# Side-chain edits in a nanobody directed at PqqA binding protein

A surface that mixes charged, polar and nonpolar groups poses a problem of compensation. Any polar group that a binder covers loses its water and needs another partner, while nonpolar groups reward burial only if the shapes match. The site considered here, on the PqqA binding protein of Gammaproteobacteria, presented such a mixture across helices, strands and loops.

The target sequence, which may be one domain of the protein, was: MINQSVPPSLNAMFRLQWEQAQDCYVLLFPEGMVKLNGSAGEIMQLVDGINKVSDIINMLNKKFPDAGDLTDDVHEFLIAAYDKKWLYYE

The starting nanobody (VHH) was: QWQLVESGGGLVQAGGSLRLSCTASGFVSRIAEMGWYRQTAGNEREWVAFISYTGMPNYADSVKGRFTISRDNAKNTVYLQMNSLKPEDTAVYYCAASLSLLNAEYHWGQGTPVTVSS

Predicted structure:
């Protein structure tokens, strides 16, 4: 699922953390952790319950101006993360 | 299944340049992220640079400004342009690819050695 009108938020059971030794973001939860790809880390650090999906896309397109339109990457990640209950829409 | 094949490694003088390439061949769907790790003897593999399907790049701090990653989705190929090379860049460079942005479970190439002499 993706909701264009409501900012996504990280589910409270997960904590996004930078792992210096691994040089990547991880998603921590009580029973373990998941290492995030570089692109996943870029998207997830903008998930804060304030940025709408369009805001996230615009911020990433501005940060990476030489990339193509990042809409499909962001949508693919957010849909999959929602299905994994990593995030929710209020 | 599918395989990753690297090329472009070799010996180069400090300050020089190399271009690595890596092609995914065989039956493969959309590859969400492609990129490079590197490894020196006795150390764990070090993340270098990755790029998403639509072109969102990410670089390790040690290579920012010197290395440029790009990909050609029609060829399922990722390139690493390495400029201003330093002896510290000497390593075996491994191509890596993932079908998912959800985690860093990579398929790996065989590695291509890069030696930067002073």
């Amino acid at each position: 699922m993706i909701n264009q009108s409501v900012p996504p938020s990280l589910n409270a059971m997960f904590r996004l953390q930078w792992e210096q030794a691994q040089d990547c973001y991880v998603l921590l939860f009580p029973e373990g952790m998941v290492k995030l790809n570089g692109s996943a880390g870029e998207i997830m650090q903008l998930v804060d319950g304030i940025n709408k999906v369009s805001d996230i896309i615009n911020m990433l397109n501005k940060k990476f101006p030489d990339a193509g339109d990042l809409t499909d990457d962001v949508h693919e990640f957010l849909i999959a993360a929602y299905d994994k209950k990593w995030l929710y829409y209020e | 299944q599918w395989q990753l094949v690297e090329s472009g490694g070799g010996l180069v003088q400090a300050g020089g340049s190399l271009r690595l390439s890596c092609t995914a061949s065989g039956f493969v769907s959309r590859i969400a992220e492609m990129g490079w790790y590197r490894q020196t003897a006795g150390n764990e593999r070090e993340w270098v640079a990755f790029i998403s399907y639509t072109g969102m790049p990410n670089y390790a701090d040690s290579v920012k400004g010197r290395f440029t990653i790009s990909r050609d989705n029609a060829k399922n190929t990722v390139y690493l342009q390495m400029n201003s090379l330093k002896p510290e860049d000497t390593a075996v460079y491994y191509c890596a690819a993932s079908l998912s942005l959800l985690n860093a479970e990579y398929h790996w190439g065989q590695g291509t050695p890069v030696t930067v002499s002073s």

Residues are numbered sequentially along each chain, not by an antibody convention, and CDR1 to CDR3 denote the nanobody's complementarity-determining loops. Each round edited the best nanobody so far, called the parent, and was judged against it. All structures and binding changes were computed rather than measured, reflecting how a structure prediction model rated each variant's interface.

## Round 1: Asn103 to Thr

Changing Asn103 to Thr in CDR3 was predicted to improve binding, and the variant became the parent. The model could not place the starting nanobody reliably, but the edited one adopted a defined position, with Thr103 against Val34 in a target strand. Threonine's branched side chain carries a methyl group, which plausibly suited a valine neighbour better than the polar amide of asparagine.

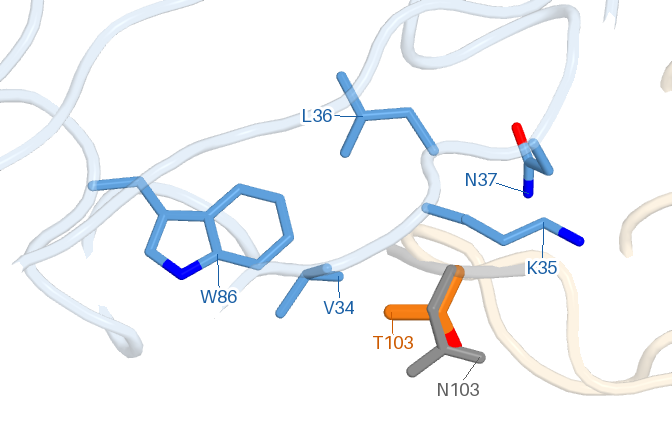
The edit Asn103 to Thr, with the old side chain in gray, the new one in orange, and target residues including Val34, Lys35 and Trp86 in blue. Only one of the repeated predictions is pictured each time, with dashes for its possible hydrogen bonds; a bond that most other predictions lack is treated as absent in the text.

## Round 2: Glu33 to Gln and Leu102 to Val

Together, Glu33 to Gln in CDR1 and Leu102 to Val in CDR3 were computed to be strongly unfavorable. In the parent, Glu33 lay against target Asn37 and hydrogen-bonded to the backbone of Gly38 and Ser39, as well as the Ser39 side chain. Binder Leu102 nestled among target Phe77, Ala80, Ala81, Lys84 and Trp86. The variant had no dependable placement. Glutamine removed a charge and valine shortened a nonpolar side chain, so either or both could have been responsible.

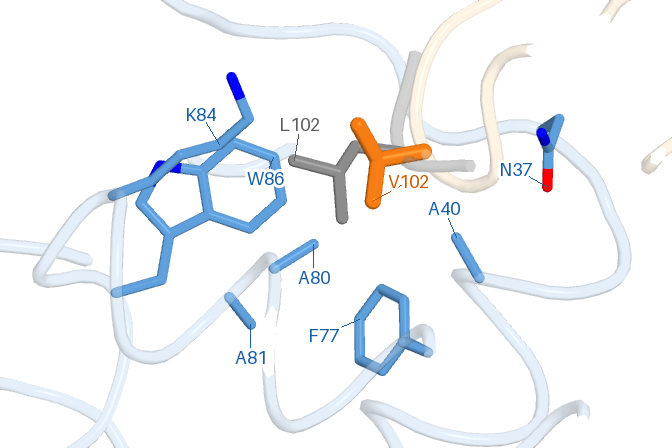
Leu102 to Val, shown with target residues including Phe77, Ala80, Lys84 and Trp86.

## Round 3: Leu101 to Asn

With Leu101 changed to Asn in CDR3, the nanobody was less likely to bind, by the model. Leucine had rested against target Glu76 while its backbone hydrogen-bonded to target Asn37; with asparagine, the arrangement of the complex became uncertain. Glutamate has a hydrocarbon stem beneath its charged tip, and a nonpolar neighbour may have covered that stem more effectively.

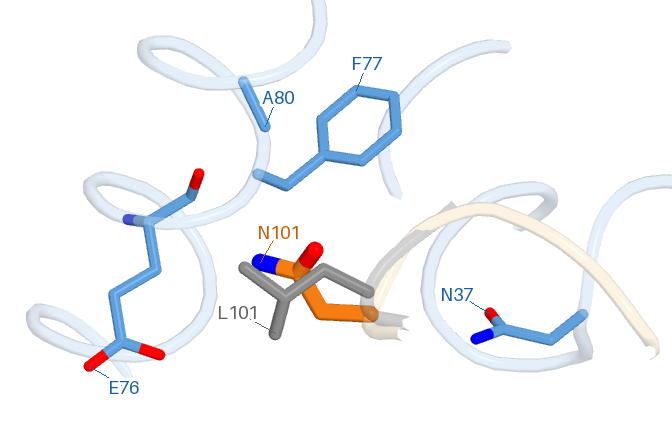
Leu101 to Asn, with target Asn37, Glu76, Phe77 and Ala80.

## Round 4: Leu102 to Trp

The edit Leu102 to Trp made the modelled interface deteriorate sharply. Besides occupying the largely nonpolar pocket around target Phe77 and Trp86, Leu102 had formed a main-chain hydrogen bond with the backbone of target Asn37. No trustworthy complex emerged with tryptophan. Its indole was probably too large to fit there while leaving the backbones aligned.

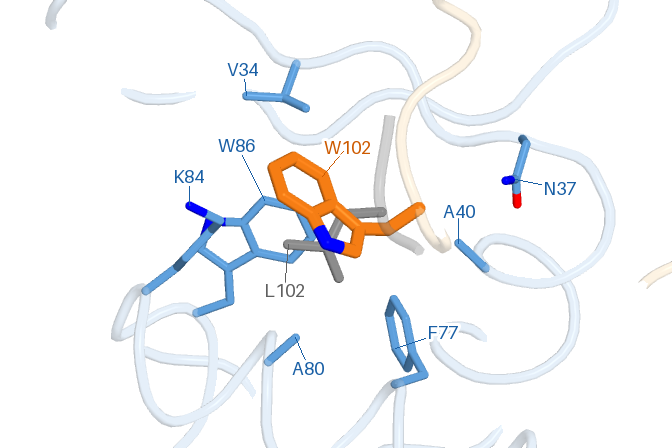
Leu102 to Trp, among target residues including Asn37, Phe77 and Trp86.

## Round 5: Glu33 to Arg

Glu33 to Arg was predicted to impair binding severely. The parent's carboxylate had met target Gly38 and Ser39 at the start of a helix, where exposed backbone NH groups generally welcome a negatively charged acceptor. Arginine is longer, positive and a hydrogen-bond donor, a mismatch that could explain why the model no longer settled on a binding position.

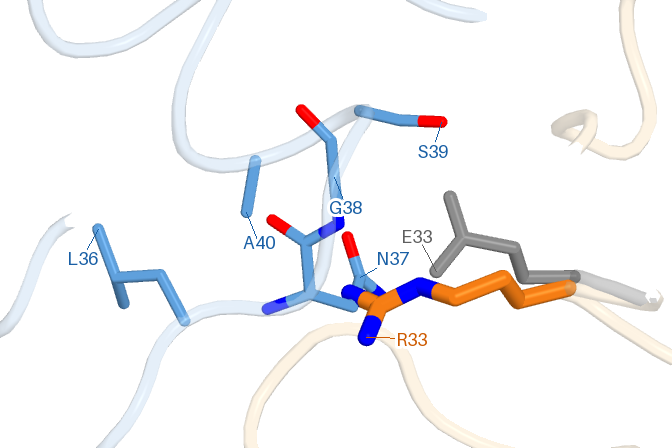
Glu33 to Arg, with the variant overlaid on the parent's pose beside target Leu36 through Ala40.

## Round 6: Ser100 to Arg

In CDR3, Ser100 to Arg left the nanobody much less likely to bind, by the model. Ser100 had engaged target Asn37 through a backbone hydrogen bond, which arginine could in principle also make, yet the variant could not be positioned with confidence. The contacts did not explain this, although the loop may have needed a small residue to hold its shape.

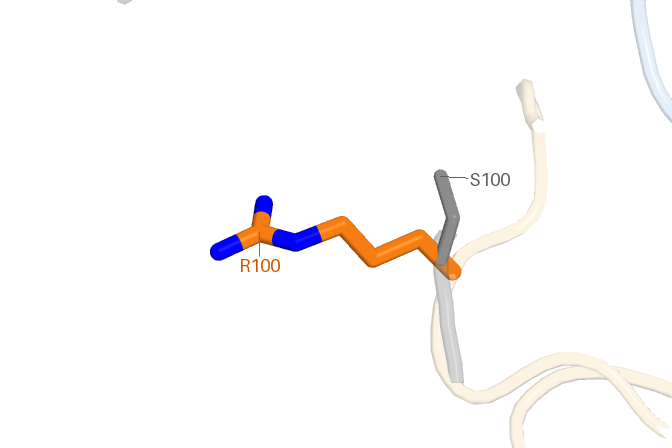
Ser100 to Arg, with no target residue near enough to be drawn.

## Round 7: Thr103 to Ile

Thr103 to Ile was computed to be about neutral, and the parent kept threonine. Whereas threonine had sat against target Val34, isoleucine only grazed target Lys35, Asn37 and Trp86. The threonine hydroxyl thus appeared dispensable. Both residues branch at the beta carbon and favor an extended backbone, which may have mattered more than any particular side-chain contact.

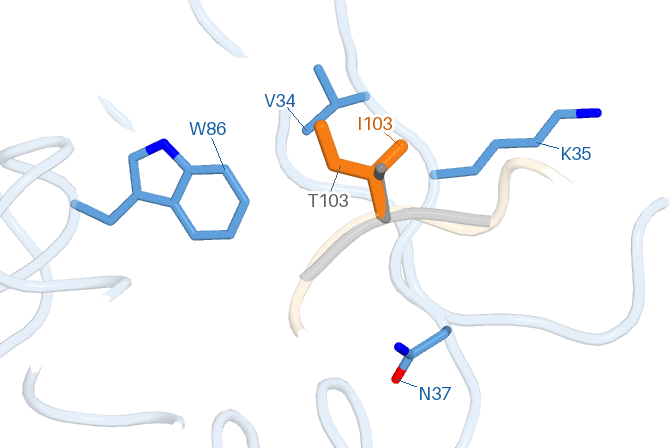
Thr103 to Ile, alongside target Val34, Lys35, Asn37 and Trp86.

## Round 8: Met56 to Ile

The modelled interface deteriorated greatly when Met56 in CDR2 was changed to Ile. Methionine had reached among target Ser39, Glu42, Ile43, Phe64 and Leu70, whereas the variant lacked a well-defined position. Isoleucine is also hydrophobic but is shorter and stiffer, suggesting that this recess called for the reach and flexibility of an unbranched chain.

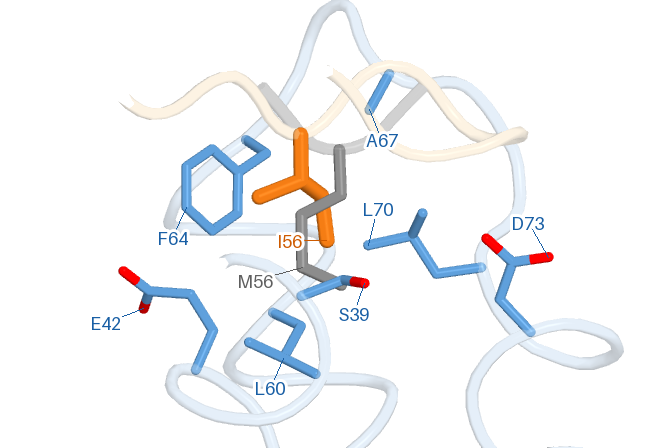
Met56 to Ile, with target residues including Ser39, Glu42, Phe64 and Leu70.

## Round 9: Ser52 to Thr and Leu101 to Asp

Combining Ser52 to Thr in CDR2 with Leu101 to Asp was predicted to impair binding greatly. Ser52 had hydrogen-bonded to target Asp73 and Leu101 had leaned on target Glu76, but the variant's placement was too uncertain to assign contacts. Aspartate could have been repelled by Glu76, and threonine's extra methyl could have disturbed the bond to Asp73. The two effects could not be separated.

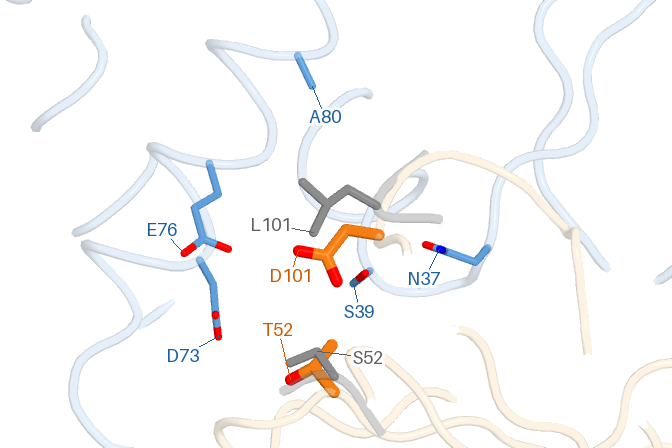
Leu101 to Asp and Ser52 to Thr, with target residues including Asp73 and Glu76.

## Round 10: Ala104 to Leu

Ala104 to Leu, in CDR3, was computed to be highly unfavorable. Alanine had lain against Lys35 in a target strand, with a hydrogen bond joining their backbones. Such close approach can leave little room for a side chain, so crowding by leucine was a plausible reason that the model found no convincing complex.

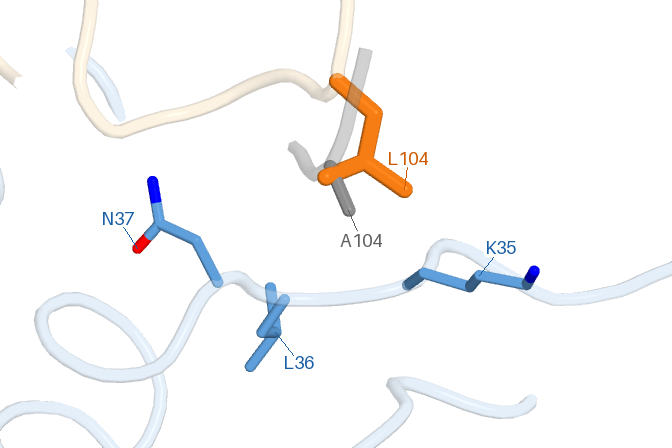
Ala104 to Leu, beside target Lys35, Leu36 and Asn37.

## Round 11: Leu102 to Ser

Changing Leu102 to Ser made binding far less likely, by the model. Leucine's fit among target Phe77, Ala80, Ala81, Lys84 and Trp86 gave way to an unresolved arrangement of the two proteins. A small, polar serine would presumably have left the pocket mostly empty and forfeited the benefit of burying nonpolar surface.

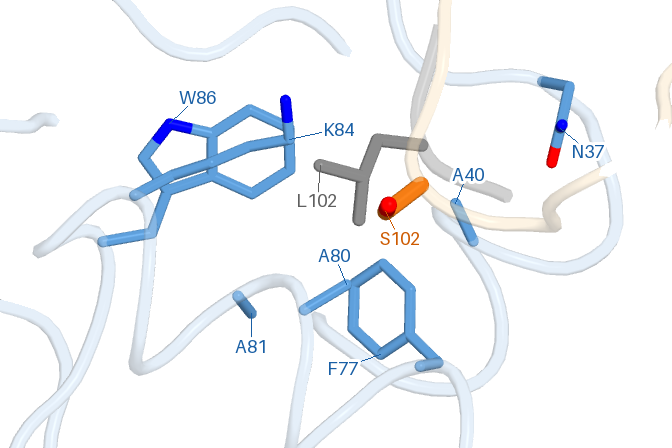
Leu102 to Ser, with target residues including Phe77, Ala80, Ala81 and Trp86.

## Round 12: Glu33 to His

With Glu33 changed to His, the modelled interface deteriorated severely. The variant had no reliable orientation in which to replace glutamate's hydrogen bonds to target Gly38 and Ser39. Histidine can accept a hydrogen bond, but its bulky, usually neutral ring was probably a poor substitute for a carboxylate at the start of a helix.

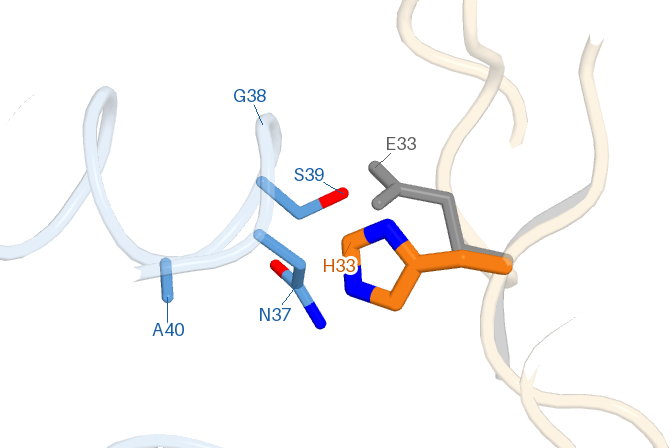
Glu33 to His, with the variant superimposed on the parent's pose near target Asn37, Gly38, Ser39 and Ala40.

## Round 13: Pro57 to Ser

Pro57 to Ser, in CDR2, was predicted to improve binding greatly and joined Thr103 in the parent. Proline had pressed against target Phe64, which serine merely brushed. Elsewhere, binder Phe50 came to rest on target Gly38 and Ser39, while hydrogen bonds were lost between binder Glu33 and the target Ser39 side chain, binder Ser52 and target Asp73, and the binder Leu101 backbone and target Asn37.

These mixed changes did not readily explain so large a gain. One possibility was that removing proline's backbone constraint let CDR2 settle more comfortably against the target.

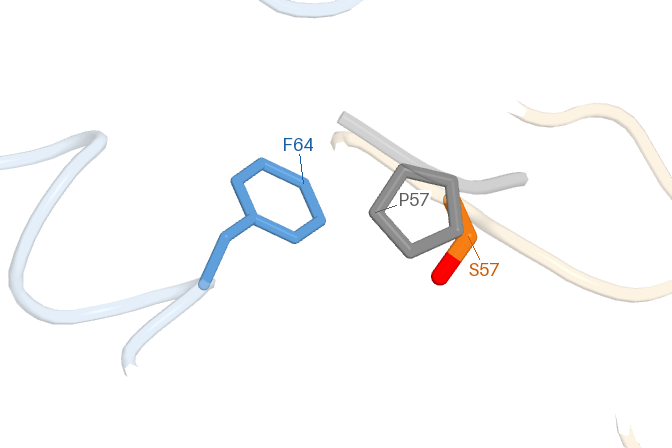
Pro57 to Ser, next to target Phe64.

## Round 14: Leu101 to Val

The edit Leu101 to Val was computed to be favorable and was carried forward. Valine kept leucine's contact with target Glu76, and the hydrogen bonds from binder Glu33 to target Ser39 and from binder Ser52 to target Asp73 returned. Unlike asparagine or aspartate, valine preserved the nonpolar character of this position, and its compact shape may have let the other loops seat better.

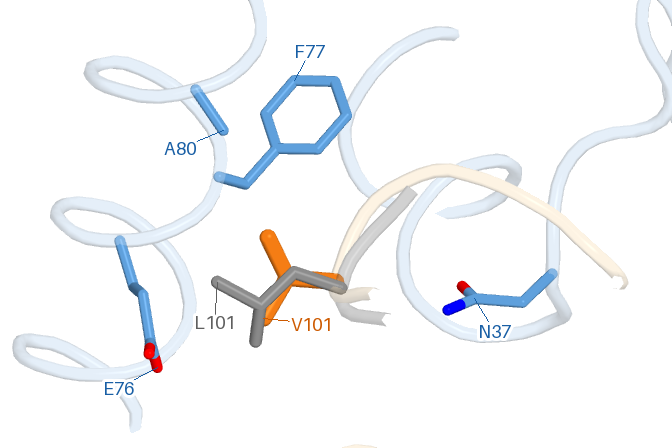
Leu101 to Val, with target Asn37, Glu76, Phe77 and Ala80.

## Round 15: Leu102 to Phe

After Leu102 was changed to Phe, the nanobody was far less likely to bind, by the model. Phenylalanine retained the backbone hydrogen bond with target Asn37 and touched the same pocket residues, so the contacts alone offered no explanation. Taken with the tryptophan and serine variants, the result suggested a pocket selective for size and shape, in which a flat, rigid ring fitted less well than leucine.

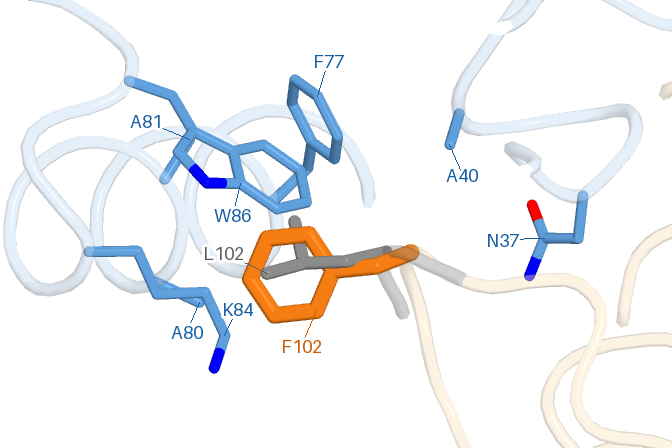
Leu102 to Phe, among target residues including Asn37, Phe77, Lys84 and Trp86.

## Round 16: Asn58 to Asp and Thr103 to Ser

Asn58 to Asp in CDR2, made together with Thr103 to Ser, was predicted to impair binding. Asparagine had hydrogen-bonded to target Glu42, whereas aspartate placed a like charge beside it. Serine gave up threonine's snug contact with target Val34 and only skimmed the stretch from Val34 to Asn37. Repulsion and the loss of beta branching were both credible causes, but neither was tested alone.

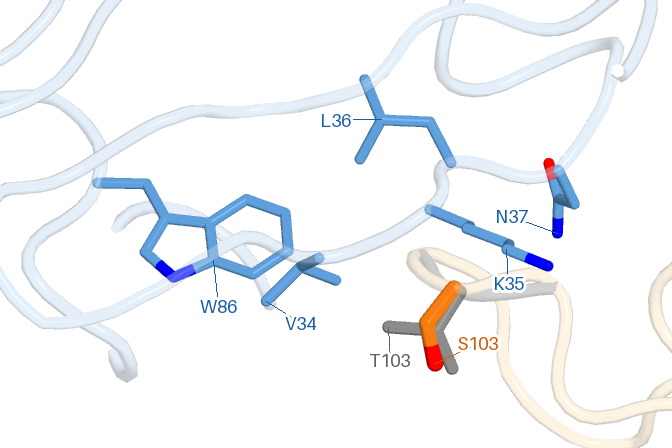
Thr103 to Ser, with target Val34 through Asn37 and Trp86.

## Round 17: Thr54 to Gly and Ser98 to Thr

When Thr54 to Gly in CDR2 was paired with Ser98 to Thr in CDR3, the modelled interface improved, and both edits were kept. Thr54 had lain against target Asp73 and hydrogen-bonded to it. Gly54 bonded to Asp73 through its backbone instead, while preserving a main-chain hydrogen bond with target Gly68. Binder Ser98 had made no consistent target contact, and Thr98 only lightly met target Asn37.

Binder Arg30 also gained a salt bridge with target Asp73. Removing the side chain at position 54 may have opened a path for it, although the improvement could not be assigned to either edit individually.

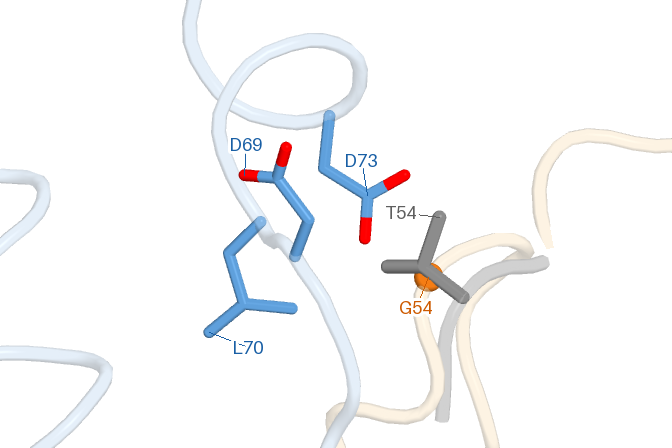
Thr54 to Gly, near target Asp69, Leu70 and Asp73.

## Round 18: Glu33 to Arg

Repeated on the updated parent, Glu33 to Arg was again computed to be strongly unfavorable. Glutamate had been seated against target Asn37 and Gly38, with hydrogen bonds to Gly38 and Ser39, and arginine once more left the complex ill-defined. The intervening edits apparently had not relaxed the preference for a negative acceptor here.

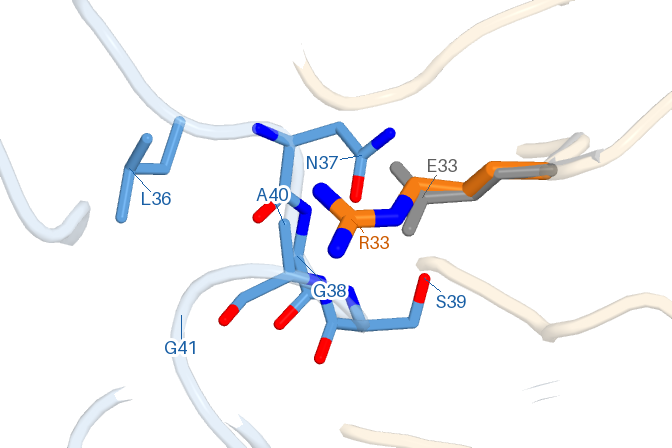
Glu33 to Arg, with the variant laid over the parent's pose beside target Leu36 through Gly41.

## The resulting design and the preferences of the site

The best design overall carried Thr54 to Gly, Pro57 to Ser, Ser98 to Thr, Leu101 to Val and Asn103 to Thr. By the model, it was far more likely to bind than the starting nanobody, and its interface was predicted with confidence.

Its sequence was: QWQLVESGGGLVQAGGSLRLSCTASGFVSRIAEMGWYRQTAGNEREWVAFISYGGMSNYADSVKGRFTISRDNAKNTVYLQMNSLKPEDTAVYYCAATLSVLTAEYHWGQGTPVTVSS

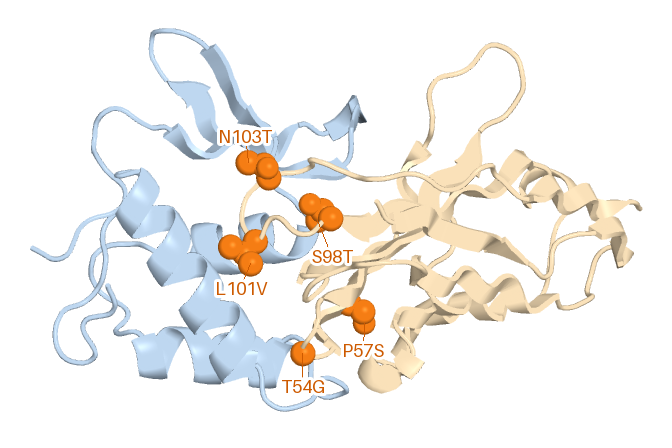
The whole final complex, with the target in pale blue, the binder in pale orange and the side chains that differ from the start as orange spheres.

The predictions favored an interface anchored by all three CDRs. Binder position 33 called for glutamate at the start of the target helix bearing Gly38 and Ser39. Position 56 suited a flexible methionine reaching toward target Ile43, Leu60, Phe64 and Leu70, and position 102 suited leucine in the pocket lined by target Phe77 and Trp86.

Around these anchors, the model preferred a compact CDR3 whose backbone could bond to target Lys35 and Asn37, with small residues at binder positions 100 and 104, valine at 101 and a beta-branched residue at 103. In CDR2 it much preferred serine to proline at 57. The target's acidic groups were met by complementary partners: binder Arg30 for target Asp73 and Glu76, binder Ser52 and the Gly54 backbone for target Asp73, and binder Asn58 for target Glu42, though none of these contributions was isolated.

The predictions argued against arginine or histidine at binder position 33, isoleucine at 56, bulky residues at 100 and 104, polar residues at 101, and aromatic or small polar residues at 102. More tentatively, since the evidence came from paired edits, they also disfavored placing a negative charge beside target Glu42 or Glu76.